The target was a bacterial PqqD family protein.

Target sequence: MDRGTDPSPDVLHQELGGETVLLNLANEQYFGLDAVGTRVWQLLVETRRAPEVMARLQQEFEVTPERLQADLTALLSELVDAGLVRVGAG

Starting minibinder sequence: SIYFLGVEEVGKFYAEKSEDKPTVEEAEKILKKIAKELAKLFSKGSKKYKVVKKQIDKGLKMIEEGKSEEDIRYQVSAVQFNLIVVLNN

Structure prediction before any mutation:
């Protein structure tokens, strides 16, 4: 829970029209984030702590904590699986 | 949500945000100019150089092969976007 959640050092990002394109230089893969995913990424870059990202999103979105936690967990899992985010002490 | 992107989708996405619609001749000049500037900005062994150069070479090959003007425009946009990404990071 208190482990850091950091963008991988080989990942470049660029916002475009309220969405985000991620480029993983390690494998030259591109990923997109929609508006909500873009906000999650911004908060992750800023806080580097999943619980803090959760707290900030709860303030910004009208959603149950259970739904938000499930959605955030799913998105973070996808980012880790794609090599875009690292979880650990760093 | 996260979704997988191909380079072609990136090019289309960026092209929609850009008002530039180069001719094939203009596209070739743009690609060659970017290649020259890229070599000044990044080491040829760097990941940033390689990712942009790969897309430039693809665009030049598309022009040589006579691909459609629309497809060439999307590829130029993909190159331009890649350049912006590496410059801003």
């Amino acid at each position: 829970m208190d482990r850091g959640t950091d963008p991988s050092p080989d990942v470049l990002h660029q916002e475009l029209g309220g969405e985000t394109v991620l480029l993983n230089l390690a494998n030259e893969q591109y990923f997109g984030l929609d508006a909500v995913g873009t906000r999650v990424w911004q908060l992750l870059v800023e806080t580097r702590r999943a619980p803090e990202v959760m707290a900030r999103l709860q303030q910004e979105f009208e959603v149950t904590p259970e739904r938000l936690q499930a959605d955030l967990t799913a998105l973070l899992s996808e980012l880790v699986d794609a090599g875009l985010v690292r979880v650990g002490a760093g | 949500s996260i979704y997988f992107l191909g380079v072609e989708e990136v090019g289309k996405f960026y092209a929609e945000k850009s008002e530039d619609k180069p001719t094939v001749e203009e596209a070739e000049k743009i690609l060659k100019k970017i290649a020259k500037e890229l070599a000044k900005l990044f080491s040829k062994g760097s990941k940033k150089y390689k990712v942009v150069k790969k897309q430039i070479d693809k665009g030049l090959k598309m022009i040589e092969e006579g691909k459609s003007e629309e497809d060439i425009r999307y590829q130029v946009s993909a190159v331009q976007f890649n350049l912006i990404v590496v410059l801003n990071n």

Every structure and binding outcome here was predicted by computation, and none was measured in an experiment.

## Variant 1: S43G

We began with S43G, at a binder loop serine that had no consistent contact with the target. Predicted affinity was lower, and no reliable bound arrangement emerged. The contacts did not explain this, though glycine may have made the loop too flexible.

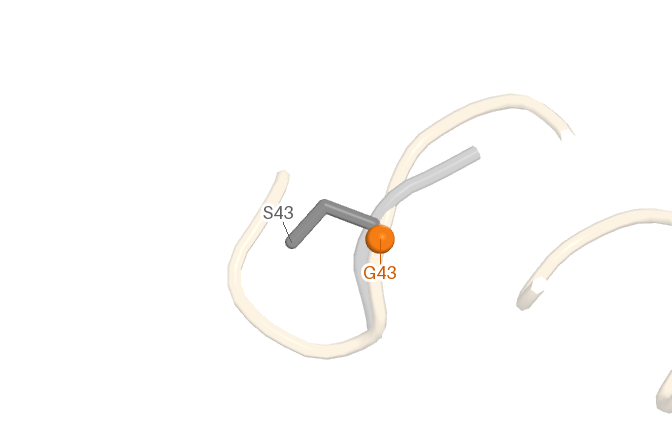
S43G, with the old side chain gray and the new residue orange; target residues, blue in other close-ups, were too distant to draw. Dashes in these pictures mark polar contacts in a single prediction; the discussion ignores those that don't recur across predictions.

## Variant 2: Y3F

Y3F removed a hydroxyl from the binder's N-terminal loop. The tyrosine hydrogen-bonded to target E19, paired backbones with G32 and lay against G32 and L33. Predicted affinity hardly moved. Phenylalanine kept everything but the E19 bond, which therefore seemed dispensable in this setting.

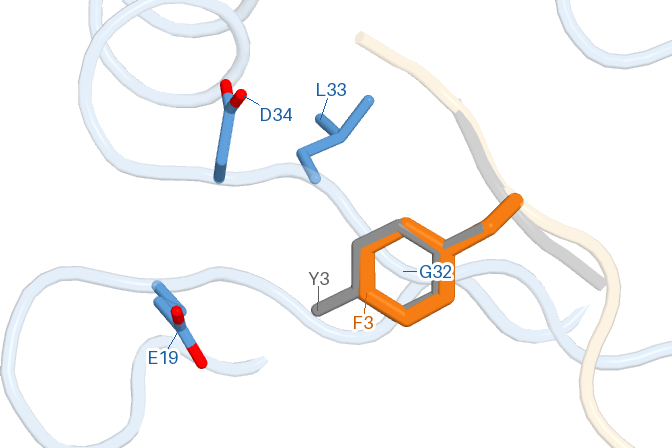
Y3F beside target E19, G32, L33 and D34.

## Variant 3: L5Q

In the same loop, L5Q replaced a leucine that touched target V21, Y30, F31 and G32 and shared a backbone hydrogen bond with Y30. Binding was predicted to stay about the same. Glutamine retained only the contact and bond with Y30, suggesting that leucine's wider hydrophobic reach added little.

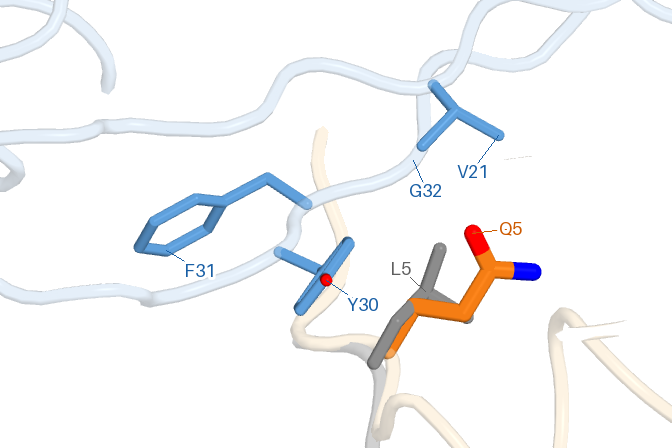
L5Q with target V21, Y30, F31 and G32.

## Variant 4: F4W

Next door, F4W enlarged a ring that rested on target Q29 and F31. The edit was expected to leave affinity much as it was. Tryptophan met the same partners, so its extra surface apparently went unused.

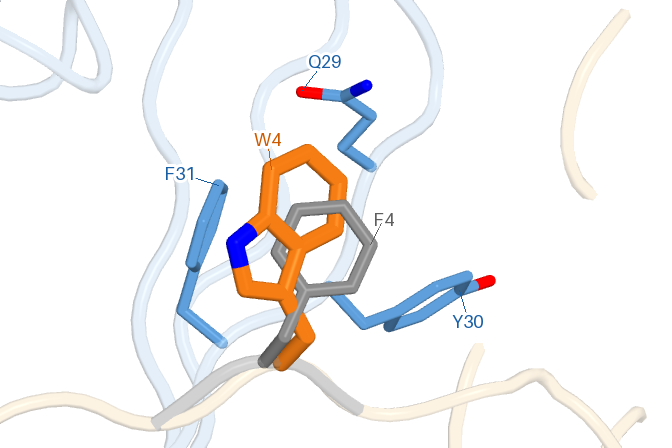
F4W near target Q29, Y30 and F31.

## Variant 5: I2A

I2A trimmed a loop isoleucine nestled among target F31, L33, L75 and E78. Predicted affinity was essentially unchanged. Alanine reached only F31, while binder V85 picked up target L23. Either that compensated, or the isoleucine had contributed little.

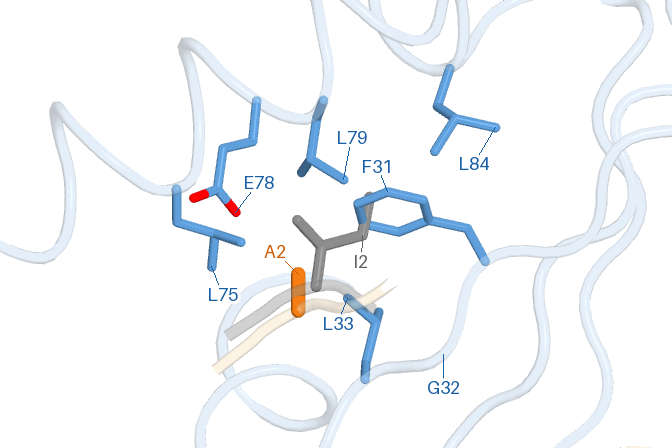
I2A among target residues including F31, L33, L75 and E78.

## Variant 6: V10L

In the binder's first helix, V10L lengthened a valine that touched target Y30. No appreciable change in binding was predicted. Leucine added target V21, and binder K48 and V86 reached target L12, but more contacts were evidently not enough. The starting design remained the baseline.

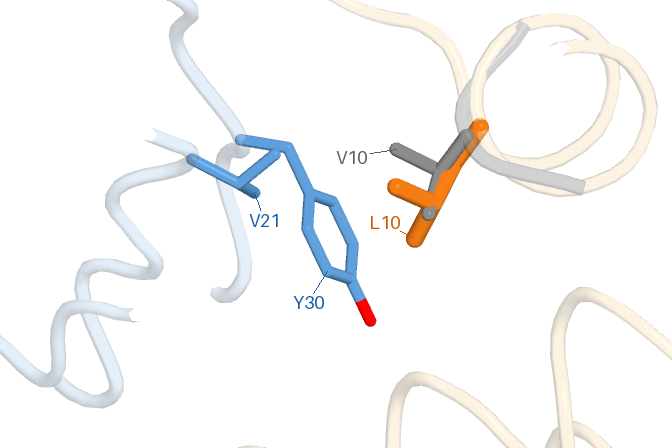
V10L facing target V21 and Y30.

## Variant 7: L5K

L5K put a positive charge where the loop leucine had lain against target V21, Y30, F31 and G32. This was predicted to strengthen binding, and it became the baseline. Lysine formed a salt bridge with target E19 while keeping the G32 contact and the backbone bond to Y30. Binder Y3 also gained target D34, and binder V85 gained target L23. Since neutral glutamine had made no difference, the charge pairing was the likely benefit.

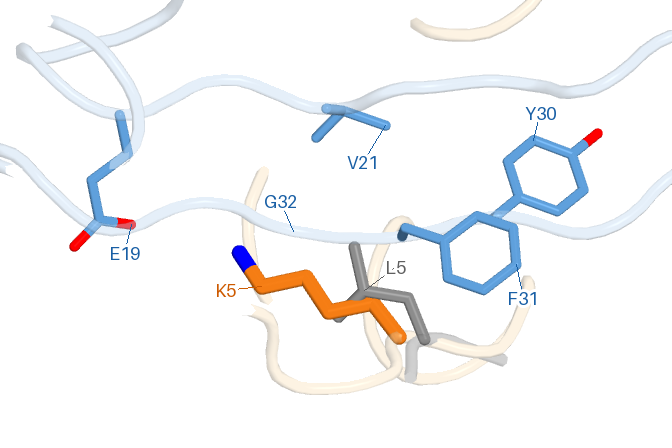
L5K with target E19, V21, Y30, F31 and G32.

## Variant 8: Y3F

With K5 in place, we returned to Y3F. The tyrosine still bonded to target E19 and the G32 backbone, and touched G32, L33 and D34. This time the edit was expected to reduce affinity. The binder could not be placed with confidence. Perhaps the hydroxyl now helped position E19 for the lysine, a role it lacked before.

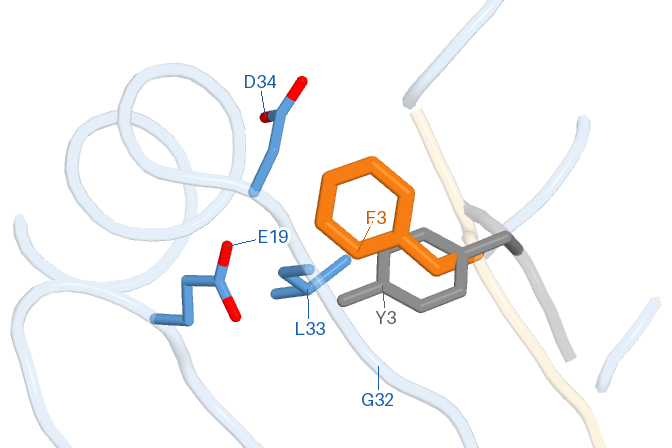
Y3F alongside target E19, G32, L33 and D34.

## Variant 9: F81Y

F81Y added a hydroxyl to a ring in the binder's fourth helix that sat against target Q14, L16 and V21. Predicted affinity fell, and the complex was poorly defined. That largely hydrophobic patch may have buried the hydroxyl without offering it a partner.

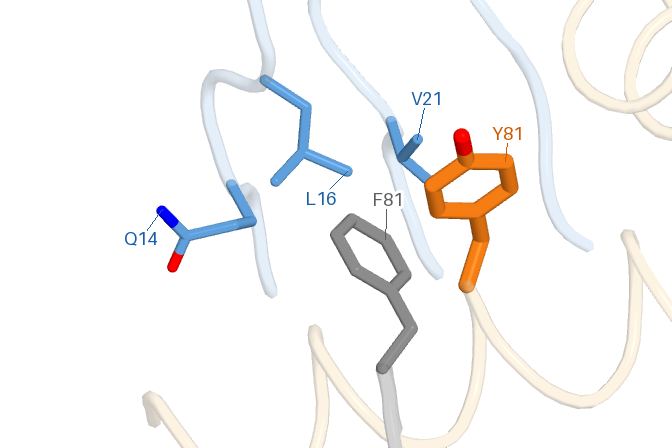
F81Y against target Q14, L16 and V21.

## Variant 10: V7Q

V7Q swapped a first-helix valine touching target Y30 for a longer, polar residue. The variant was predicted to bind more weakly. With no trustworthy structure to inspect, we could only suppose that glutamine fitted poorly in this baseline's arrangement.

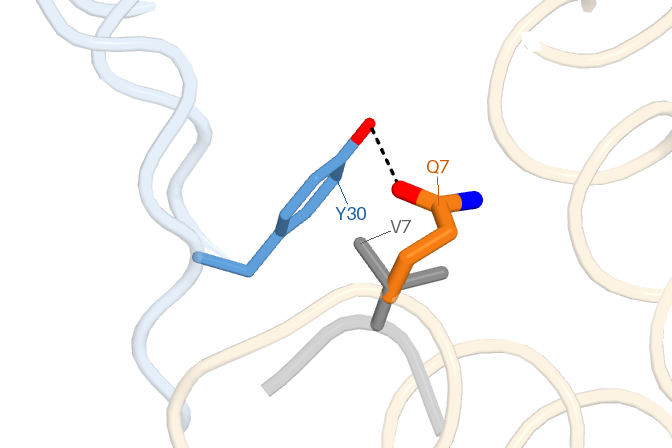
V7Q next to target Y30.

## Variant 11: K5E

K5E reversed the charge of the loop lysine that paired with target E19, touched G32 and bonded to the Y30 backbone. Predicted affinity was lower, and the binding geometry was uncertain. Repulsion from E19 would fit the whole series, in which positive outperformed neutral and negative gave up the advantage. The baseline kept its lysine.

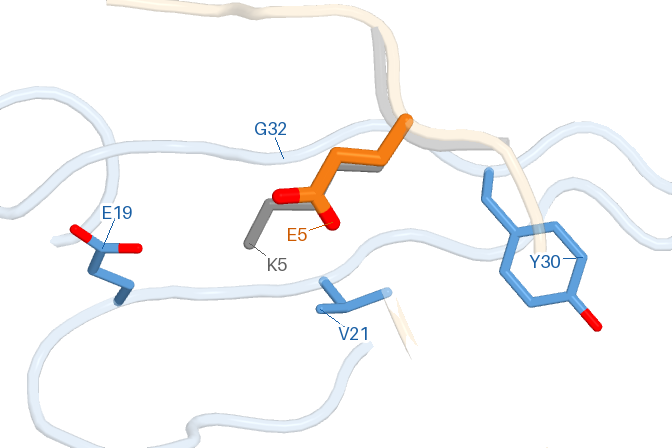
K5E near target E19, V21, Y30 and G32.

## Variant 12: Y3F/V10L

Y3F/V10L combined two familiar edits, at the loop tyrosine bonded to target E19 and the helix valine resting on target Y30. Predicted affinity was far higher, and both entered the baseline.

Binder F3 lay against target E19, G32, L33 and D34 and kept its backbone bond, while binder L10 spanned target V21 and Y30. New backbone hydrogen bonds joined binder F4 to target G32 and binder G6 to target Y30, and binder K5 reached target F31. Neither edit had helped separately, although V10L was never tried alone alongside K5. Together they may have seated the loop more closely along the target's strand, making the hydroxyl unnecessary.

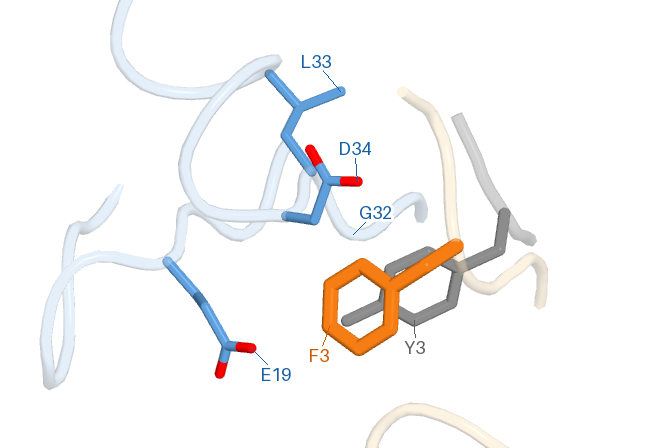
The Y3F edit with target E19, G32, L33 and D34.

## Variant 13: F4R/N89F

F4R/N89F altered both ends of the binder. F4 touched target F31 and G32, pairing backbones with the latter, while the terminal N89 touched target L12 and bonded to the H13 backbone. The pair was expected to reduce affinity sharply, and no dependable complex resulted. Losing aromatic packing, losing the asparagine's bond, or both could have been responsible.

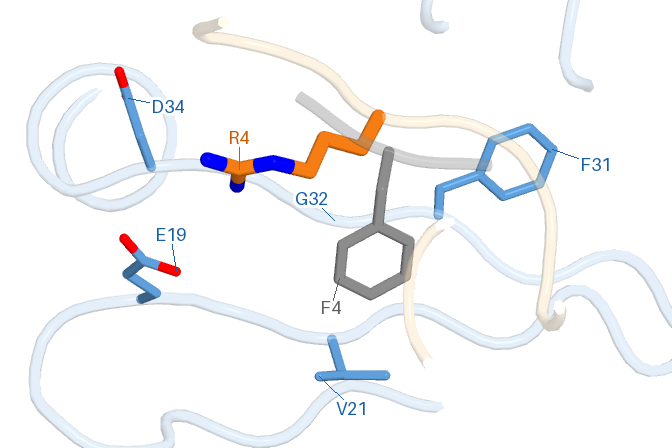
The F4R edit with target E19, V21, F31, G32 and D34.

## Variant 14: K47R

In the binder's third helix, K47R replaced a lysine that formed a salt bridge with target D10 and leaned on L25. It was expected to enhance affinity and was carried forward. Arginine kept both interactions, while binder V51 lost target L25. The contacts offered no clear explanation, though the broader guanidinium group may have engaged D10 better.

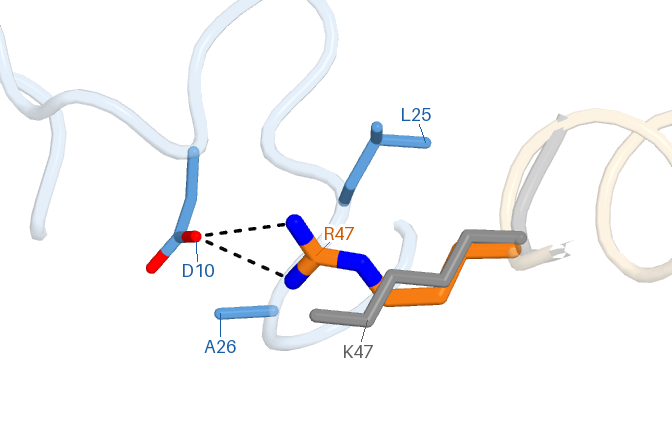
K47R beside target D10, L25 and A26.

## Variant 15: V7Q

V7Q came up again, now on a baseline carrying F3, K5, L10 and R47, with the valine still against target Y30. Here it was predicted to strengthen binding, and it was retained.

Glutamine touched target Q29 and Y30 and hydrogen-bonded to the Y30 backbone, and the binder shifted. Its S1 traded bonds with target D34 for bonds with E78, and its F3 left target E19 and paired backbones with D34. The intervening edits had perhaps made this arrangement accessible, which would explain why the same glutamine fared differently before.

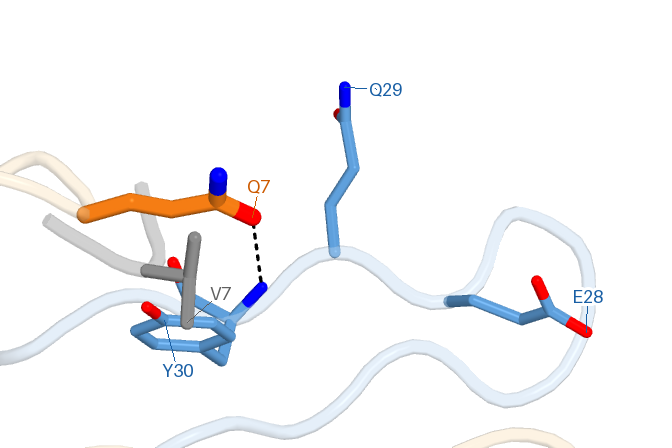
V7Q with target E28, Q29 and Y30, the old binder overlaid on the new pose.

## Variant 16: I2S

I2S put a small polar residue in place of the loop isoleucine, which by now only grazed target D34. Predicted affinity stayed level, and the baseline stood. Serine was equally peripheral, and binder Y14 lost its bond to the target L16 backbone. As with alanine, this side chain seemed to matter little.

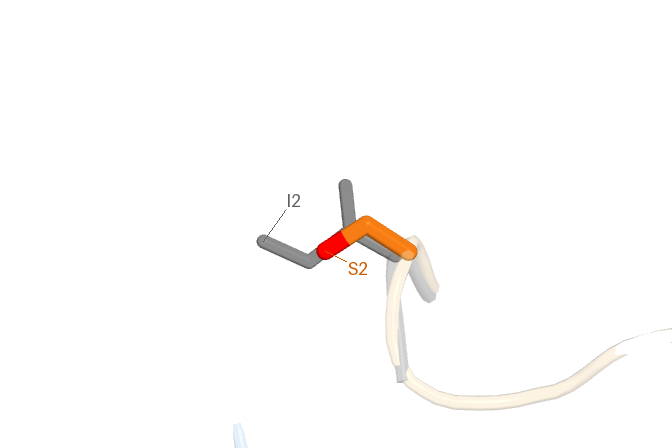
I2S, with no target residue near enough to show.

## Variant 17: F13Y/Q55M

F13Y/Q55M changed a first-helix phenylalanine touching target E19 and a third-helix glutamine touching target Y30. Predicted affinity was higher, and both edits were kept.

Binder Y13 added a hydrogen bond to target E19, whose salt bridge passed from binder K5 to K17. Binder M55 stayed against target Y30, while binder Y14 lost target V21 and its bond to the L16 backbone. Better polar pairing or methionine's more hydrophobic contact might explain the gain, but neither edit was tested alone.

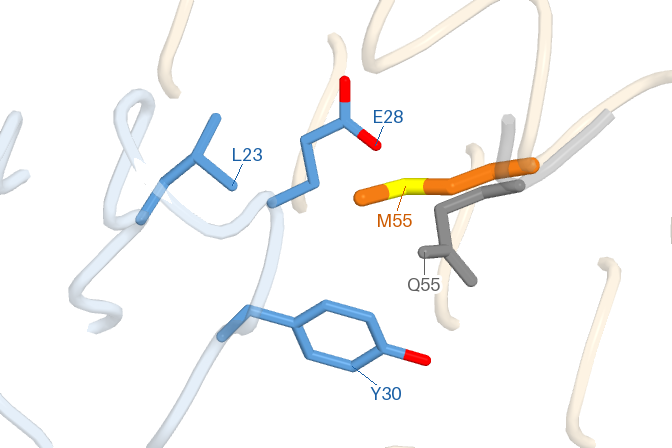
The Q55M edit near target L23, E28 and Y30.

## Variant 18: F4Y/Y14L

F4Y/Y14L edited the loop phenylalanine, now surrounded by target F31, L75, E78, L79 and L84, and a first-helix tyrosine resting on target L16. Binding was predicted to weaken greatly, with no convincing placement of the binder. A hydroxyl in that mostly nonpolar pocket, the loss of the ring over L16, or both may have been the cause.

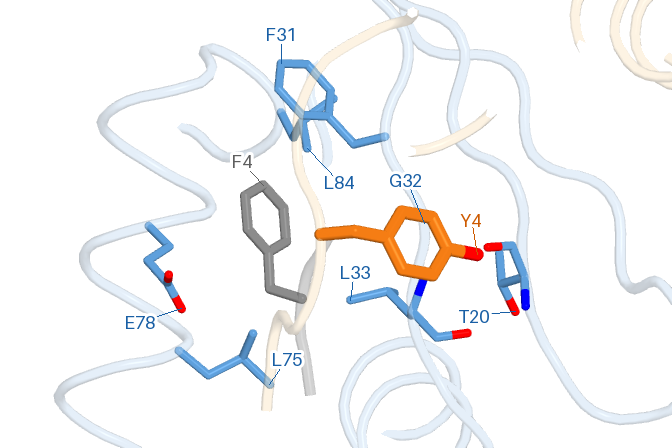
The F4Y edit overlaid on the earlier pose, with target residues including F31, L75, E78 and L84.

## What this target wanted

The best design was variant 17, carrying Y3F/L5K/V7Q/V10L/F13Y/K47R/Q55M. Its predicted affinity was far higher than the starting design's, and its interface was modelled with confidence.

Final sequence: SIFFKGQEELGKYYAEKSEDKPTVEEAEKILKKIAKELAKLFSKGSRKYKVVKKMIDKGLKMIEEGKSEEDIRYQVSAVQFNLIVVLNN

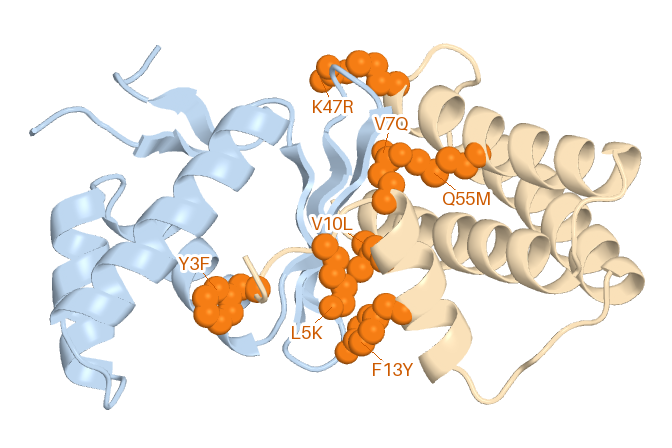
The final complex, with the target pale blue, the binder pale orange and the changed side chains as orange spheres.

The predictions favored an N-terminal segment hydrogen-bonded to the target backbone at Y30, G32 and D34, with binder F4 in the hydrophobic pocket beside target F31. Nonpolar binder residues L10, M55, F81 and V85 covered the strand surface around target V21 and Y30. Target acids drew complementary partners: binder R47 for D10, binder K54 for E28, and binder K5, later Y13 and K17, for E19. Binder position 2 tolerated small side chains.

They disfavored glycine at binder position 43, a negative charge at 5 and a hydroxyl on the ring at 81, along with the pairs F4R/N89F and F4Y/Y14L. Some preferences depended on context: binder F3 was favored only alongside L10, and Q7 only on a later baseline, where it could bond to the target's backbone.